Student: Let's work on the DUF7674 domain-containing protein as a target, with a nanobody as the binder. The target chain is: MNNTLKEYLSYFFILSNEIEILLNEFEHEWGEDEDPPYIFLFSKVGKVIANNISYCDDKERLEIFSHIESGINSGDEYLSTAVATGLIEALVNTSDGNPELWDRIEDYLGTESKKYALAWKNFGQ
The starting nanobody is: QVQLQESGGGLVQPGGSLRLSCAASGRTFGIAFASWFRQAPGKEREFVAVAIFPFGLTFYADSVQGRFTVSRDDAKNTVYLQMNSLKPEDTAVYYCAIDARDGDTDFGLYWGQGTQVTVSS

The predicted pose of the binder on its target:
């Protein structure tokens, strides 16, 4: 596992044990691959975040989405791409058909995160 | 529910070409991104390629870079893997996986059943 991506994702472990389980399963399945498909790991993490955001208070939501924004703005091309496309797409996709969930996500998205989220939301219109 | 049907596999000589298709049917509004994986006999499944369609981004495993190309035909709701300059090492069952927007709250990847590619002289 890329150590930068592992450290980044470990921030979310306090949100749900599922995220640590996903990371461990990904390492078990793909740990010998030279080109692990990180976008799919980040997609699964985004789904867990979206499924748990309703149980977070305002401060927790601000912190989670600030961390997501920092990933996009990190300067690490692997990390920023995985966040912007895998994680953000999953937030949008999980909120499809659930306007209340989308509103909670949209209200907390940072500037760059929101640009990607709106692009994903409008895709396939 | 989205259903995937893979096709286009077969037997080909080294240096040859094949185009795999992955046709999506059912409730889908479009294919957000698609990926190809492969598994050779006795080996673990490995990543081959992914395309992220809204942003025109593609990523390939080093072993196929420059030889394989992912594309899509929105009108047919189909994703393709064009495989050129095939080598015996490319022999595997090829699987497609897609993340399609379908309005369902179950957001797992949709997987095909696989198509066999055999590169042999």
How does this design sit?

Tutor: Residues are numbered straight along each chain. Everything here, structures and binding effects alike, is computed; nothing has been measured, so whether any design binds is unknown. In the modelled complex, binder F33 in CDR1 lies against target F40 and E89. F55 in CDR2 sits among target T85, Y116, A119 and W120, while I52 meets I39, T85 and W120. The framework joins in: F37, R45 and F47 line up along target W30, D35, P37 and F40, and R45 forms a salt bridge with E29. In CDR3, D106 pairs with target K47, but D99 sits near E89, a like charge. This is our first reference.

Student: Take T105V in CDR3. For binding to the target, is the variant an upgrade or a downgrade?

Tutor: T105 has no steady target contact. The prediction is neither; it is a sideways move, and the reference stays. V105 touches nothing steadily either, though F33 now reaches target I39. Swapping a side chain that faces no target residue probably changes little.

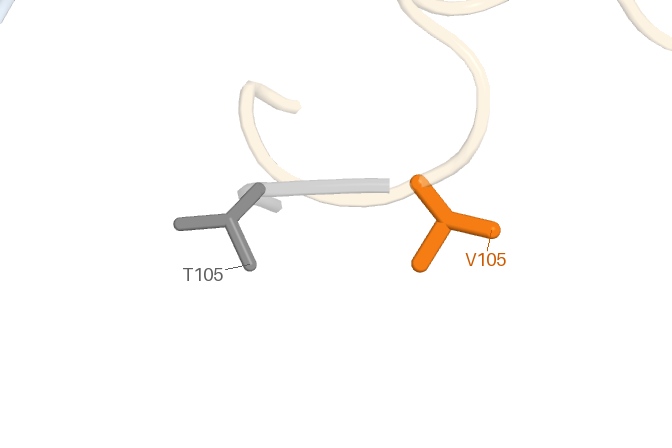
Close-up of T105V, with the old side chain in gray and the new one in orange; no target residue, which would be blue, is near enough to be drawn. Here and below, any dashes link polar atoms that lie close in one sampled model; the discussion ignores those that don't recur across predictions.

Student: Next is F29Q, in CDR1. What is its impact on binding strength?

Tutor: F29 also lacks a steady target contact. Even so, predicted binding strength decreases, and the reference stays. The variant's modelled placement is too uncertain to read contacts from, and the old contacts don't explain the loss.

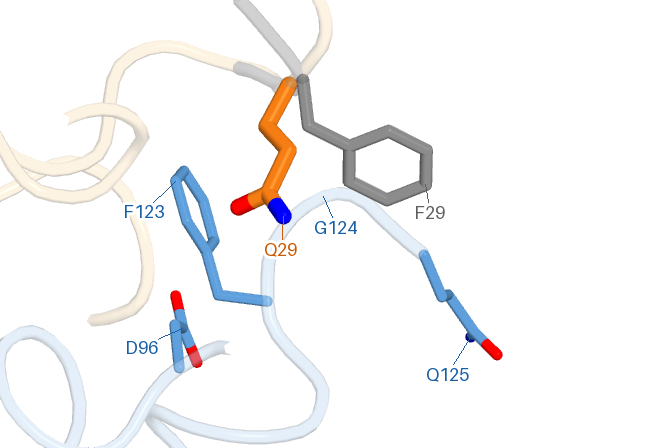
Close-up of F29Q, with target residues D96, F123, G124 and Q125.

Student: Now a pair: S35Q in CDR1 and I52L in CDR2. Would they disrupt binding?

Tutor: S35 rests on target F40, and I52 touches I39, T85 and W120. Yes, the model expects binding to be disrupted, so neither mutation is kept. No trustworthy new contacts can be given. Q35 may suit greasy F40 poorly, but the pair can't be separated.

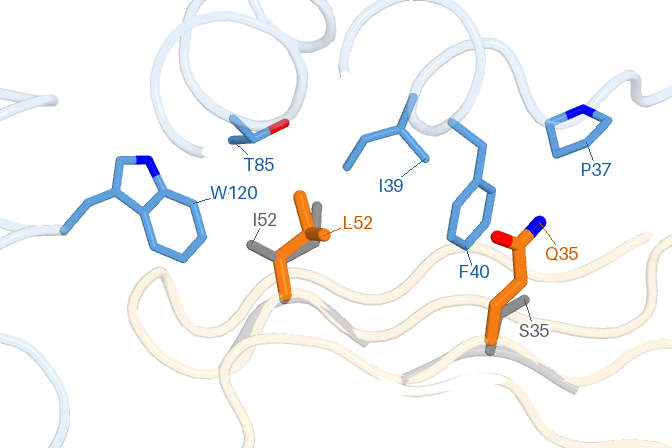
Close-up of S35Q and I52L, with target residues P37, I39, F40, T85 and W120.

Student: What about I31L and F33Y in CDR1, plus T105Q in CDR3? Will the target be bound less tightly?

Tutor: I31 only grazes target F123, F33 lies on F40 and E89, and T105 has no steady contact. Yes, less tightly, by prediction; the reference holds. The variant's pose is unreliable, so nothing shows which of the three mutations is to blame.

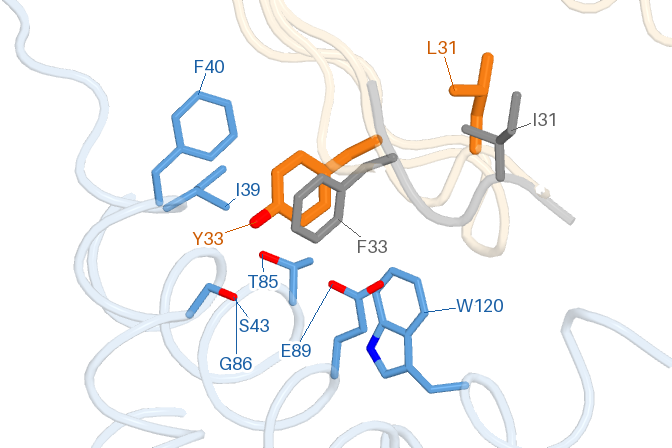
Close-up of I31L and F33Y, with target residues including I39, F40, T85, E89 and W120.

Student: Try T28I, in CDR1. Is this variant going to bind the target worse?

Tutor: T28 makes no steady target contact. The answer is no, about equally well in the prediction, so the reference is unchanged. I28 doesn't touch the target either. Nearby, F33 gains target I39 while A32 loses F123, a trade that may roughly cancel out.

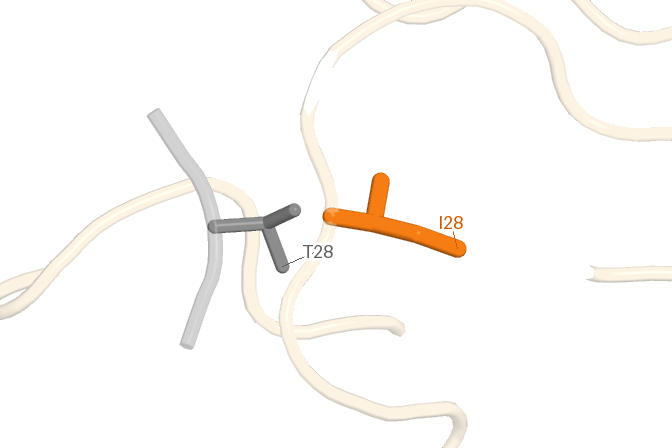
Close-up of T28I, with no target residue near enough to be drawn.

Student: Three at once: P54V in CDR2, with D99K and D106P in CDR3. Upgrade or downgrade?

Tutor: P54 sits on target W120 and F123, D99 is near like-charged E89, and D106 holds its salt bridge with K47. It's a predicted downgrade, and the reference stays. The new contacts can't be trusted. P106 cannot keep that salt bridge, which may cost something, but the blame can't be divided.

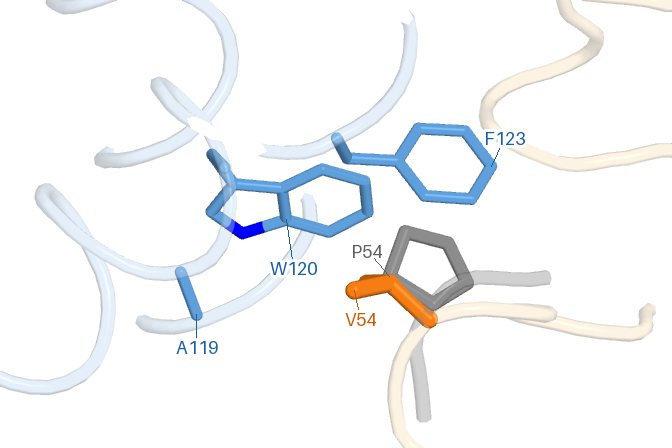
Close-up of P54V, with target residues A119, W120 and F123.

Student: Then D99Y alone, in CDR3. What does it do to binding strength?

Tutor: D99 is the acid near target E89. Predicted binding strength is essentially unaffected, so D99 remains in the reference. Y99 lies against target F40, F33 picks up I39, and binder E44 meets E32. Against that, A32 and R72 both lose F123. Relief from the like charge is probably offset by those losses.

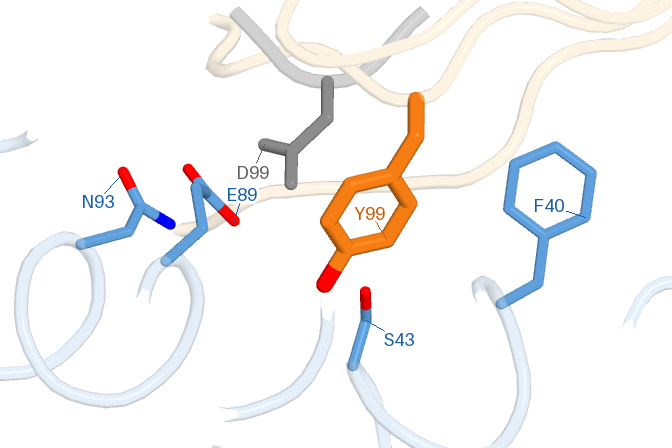
Close-up of D99Y, with target residues F40, S43, E89 and N93.

Student: And F55E, in CDR2? Would it disrupt binding?

Tutor: F55 nestles among target T85, Y116, A119 and W120. Yes, binding is predicted to be disrupted, and F55 stays. The variant has no dependable pose, but the likely reason is simple: a negative charge suits this largely greasy, aromatic patch badly.

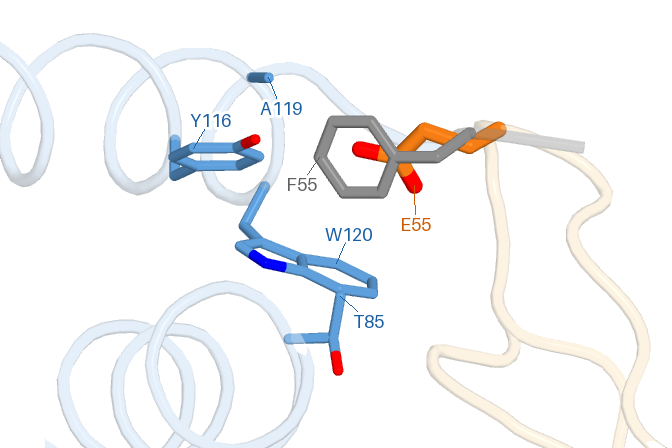
Close-up of F55E, with target residues T85, Y116, A119 and W120.

Student: Another trio: F29S and F33Y in CDR1, and L57R in CDR2. Will the target be bound less tightly?

Tutor: F29 has no steady contact, F33 lies on target F40 and E89, and L57 just brushes T85. No, more tightly, according to the prediction. All three mutations enter the new reference. R57 hydrogen-bonds to target T81, something leucine's side chain cannot do, and that may help. Y33 keeps F40 but not E89. F59 adds I39 and Y78, and A61 adds D35, while I52 loses I39 and R72 loses F123. The credit belongs to the set.

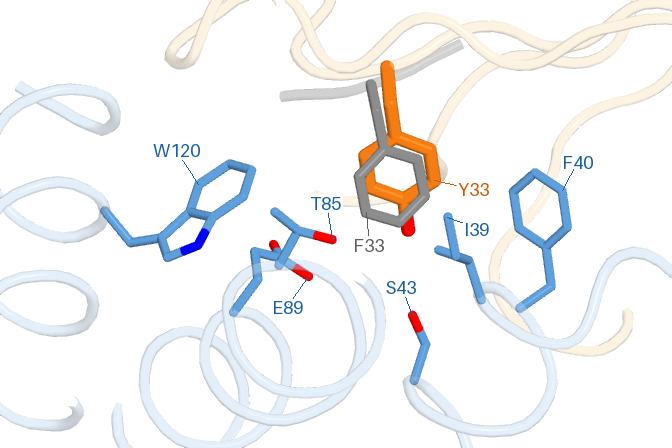
Close-up of F33Y, with target residues including I39, F40, T85, E89 and W120.

Student: With those three in place, test T28I again. Is this variant going to bind worse?

Tutor: T28 still has no steady target contact. No, better, and by a large predicted margin, so I28 joins the reference. I28 itself touches nothing on the target. Around it, S29 meets G124 and Y33 reaches I39 and T85, while I52 loses W120 and F55 loses T85 and A119. The same mutation was neutral on the starting design, so its value seems to depend on its neighbours; the effect is presumably indirect.

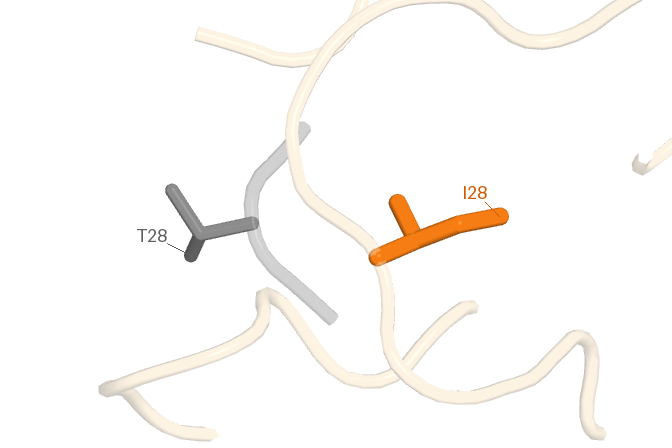
Close-up of T28I in the updated design, with no target residue near enough to be drawn.

Student: Consider A97W in CDR3. Upgrade or downgrade?

Tutor: A97 just grazes target F40. This is a steep predicted downgrade, so A97 stays. W97 does lie fully against F40, and F55 regains A119. But R101 loses F123 and its hydrogen bond to the backbone of K121, and W111 loses F40. The much larger side chain probably crowds its neighbours.

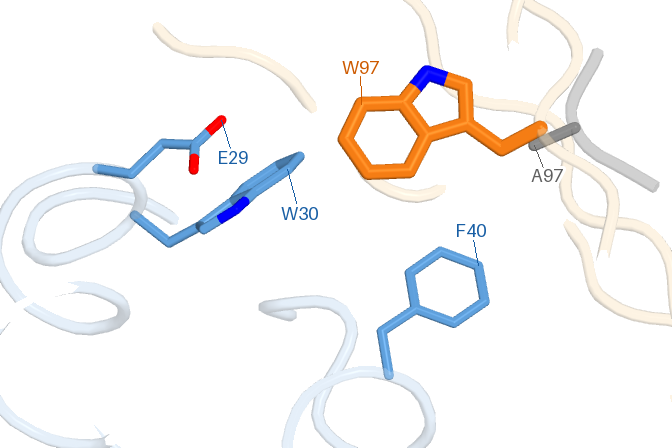
Close-up of A97W, with target residues E29, W30 and F40.

Student: What impact do G30M in CDR1 and F107K in CDR3 have on binding strength?

Tutor: G30 only skims target F123. F107 lies among E89, N93, W120 and F123, and its backbone hydrogen-bonds to N93. Predicted binding strength drops sharply, and the reference is kept. M30 gains F123 and G124, but K107 has no steady contact. Losing the aromatic ring at 107 is the likelier cause, though the two mutations weren't tested apart.

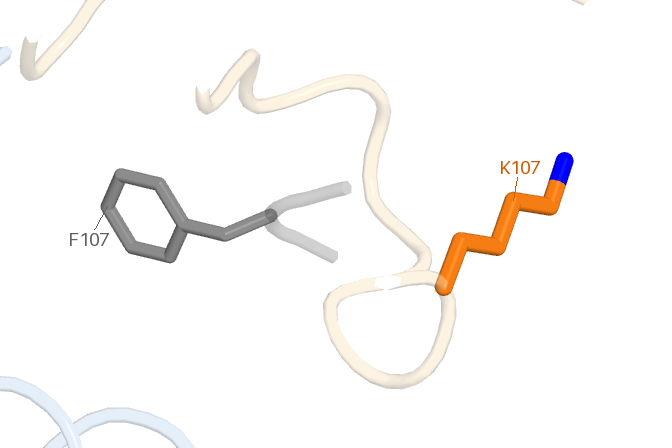
Close-up of F107K, with no target residue near enough to be drawn.

Student: Next, R57K in CDR2 with D106P in CDR3. Would they disrupt binding?

Tutor: R57 hydrogen-bonds to target T81, and D106 now sits near D96, a like charge, rather than pairing with K47. No, the pair is predicted to enhance binding, and both mutations are carried forward. K57 forms a salt bridge with target E77, and P106 rests on D96 without a charge of its own. Better charge matching may explain the gain, though the shares are unknown. S29 also hydrogen-bonds to the backbone of G124, and V50 meets I39.

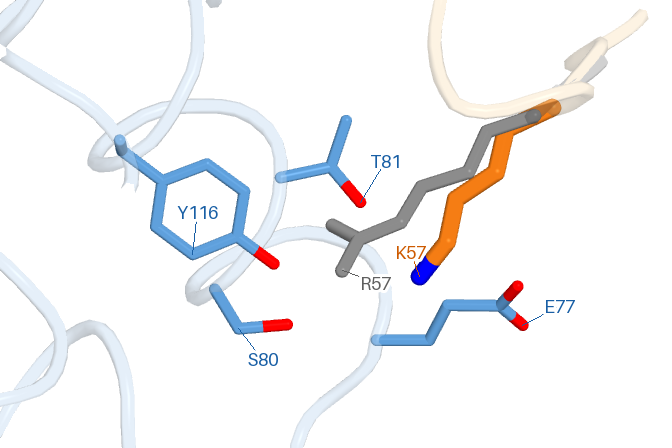
Close-up of R57K, with target residues E77, S80, T81 and Y116.

Student: Now F55P in CDR2 and D104L in CDR3. Will the target be bound less tightly?

Tutor: F55 touches target A84, T85, Y116 and W120, while D104 only grazes D96 and Q125. Yes, far less tightly in the prediction, so the reference stands. The pose is too doubtful to list contacts. Proline lacks phenylalanine's aromatic ring, a plausible cost at 55, but D104L changed too.

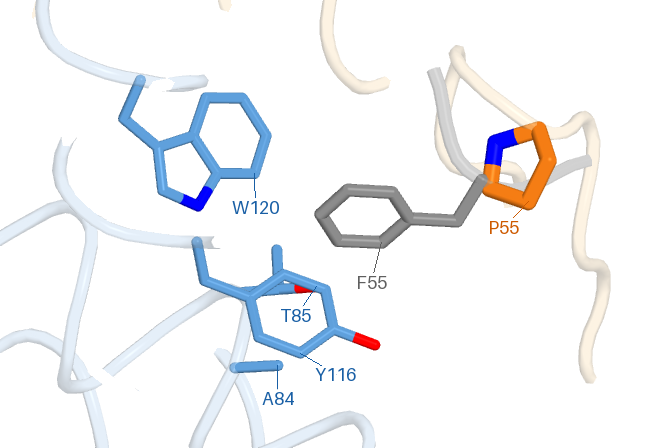
Close-up of F55P, with target residues A84, T85, Y116 and W120.

Student: How about P54V in CDR2, with D104G and P106G in CDR3? Is this variant going to bind worse?

Tutor: P54 sits on target W120 and F123, D104 grazes D96 and Q125, and P106 rests on D96. Yes, worse, the model suggests; none of the three is kept. V54 holds both of P54's contacts. G104 has no steady contact, and G106 only skims N93 and D96. K57 gains T81 and R101 gains Q125, but Y33 loses F40, V50 loses I39 and I52 loses T85. Glycine's lack of a side chain probably weakens the CDR3 contacts.

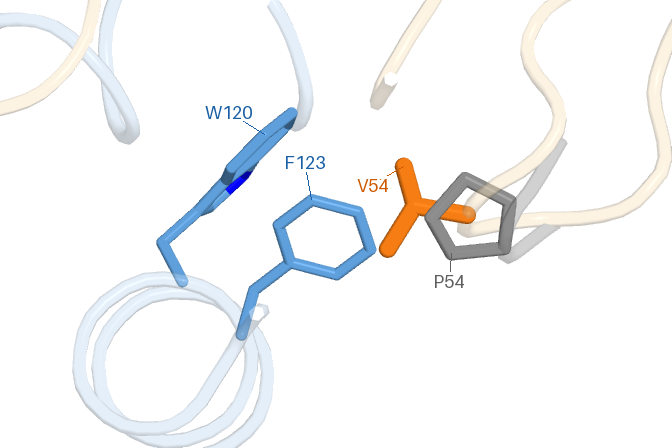
Close-up of P54V in the updated design, with target residues W120 and F123.

Student: One more pair in CDR2: F55L and F59Y. Upgrade or downgrade?

Tutor: F55 has its four contacts, A84, T85, Y116 and W120, and F59 lies on target E77, Y78 and T81. It's a large predicted downgrade, and the reference is unchanged. L55 keeps only Y116. Y59 keeps Y78 and T81, adding a hydrogen bond to T81, as does K57. V50 loses I39, and R101 loses its hydrogen bonds to the backbones of W120 and K121. Leucine is smaller and not aromatic, so it probably fills the site less well.

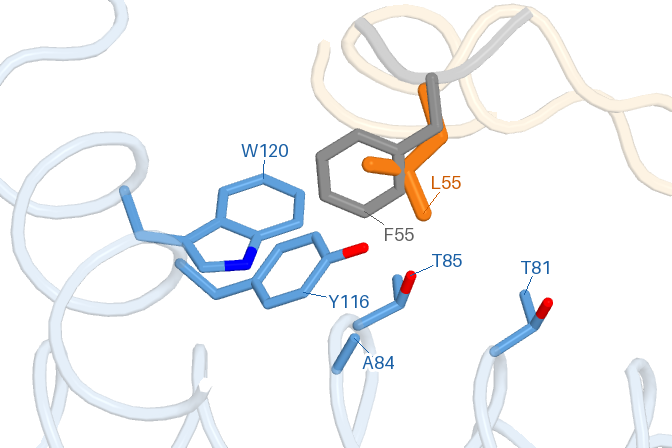
Close-up of F55L, with target residues T81, A84, T85, Y116 and W120.

Student: So which design ends up best?

Tutor: The reference carrying T28I, F29S, F33Y, L57K and D106P, predicted to bind far better than the start: QVQLQESGGGLVQPGGSLRLSCAASGRISGIAYASWFRQAPGKEREFVAVAIFPFGKTFYADSVQGRFTVSRDDAKNTVYLQMNSLKPEDTAVYYCAIDARDGDTPFGLYWGQGTQVTVSS

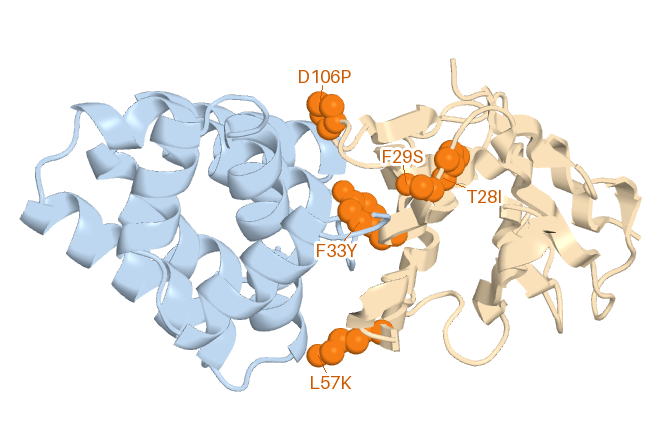
The whole final complex, with the target in pale blue, the binder in pale orange, and the side chains that differ from the start as orange spheres.

Student: What does this target want from a binder, then?

Tutor: The predictions favor greasy and aromatic side chains over its exposed aromatics, with polar or positive groups where its acids and backbone can be reached.

Position 55 wants phenylalanine: glutamate alone hurt, and proline and leucine sat in losing pairs. F107 looks similarly important, though its lysine swap came with G30M. I52 and V50 suit the greasy area around I39, and P54 covers W120 and F123; the losses involving I52L and P54V were never isolated. Y33 works in the final design, but F33Y also appeared in a losing trio, so context matters.

At 57, a polar or positive side chain is favored: arginine reaches T81, and lysine pairs with E77. R101 is worth keeping for its hydrogen bonds to the target's backbone, and F37, R45 and F47 for the patch around W30, D35 and P37.

Avoid a negative charge at 55, glutamine at 29 and tryptophan at 97, each a loss when tried alone. Be wary of acids beside the target's acids, though D99Y brought no gain. And retest neutral mutations after the background changes: T28I went from neutral to strongly favorable without touching the target.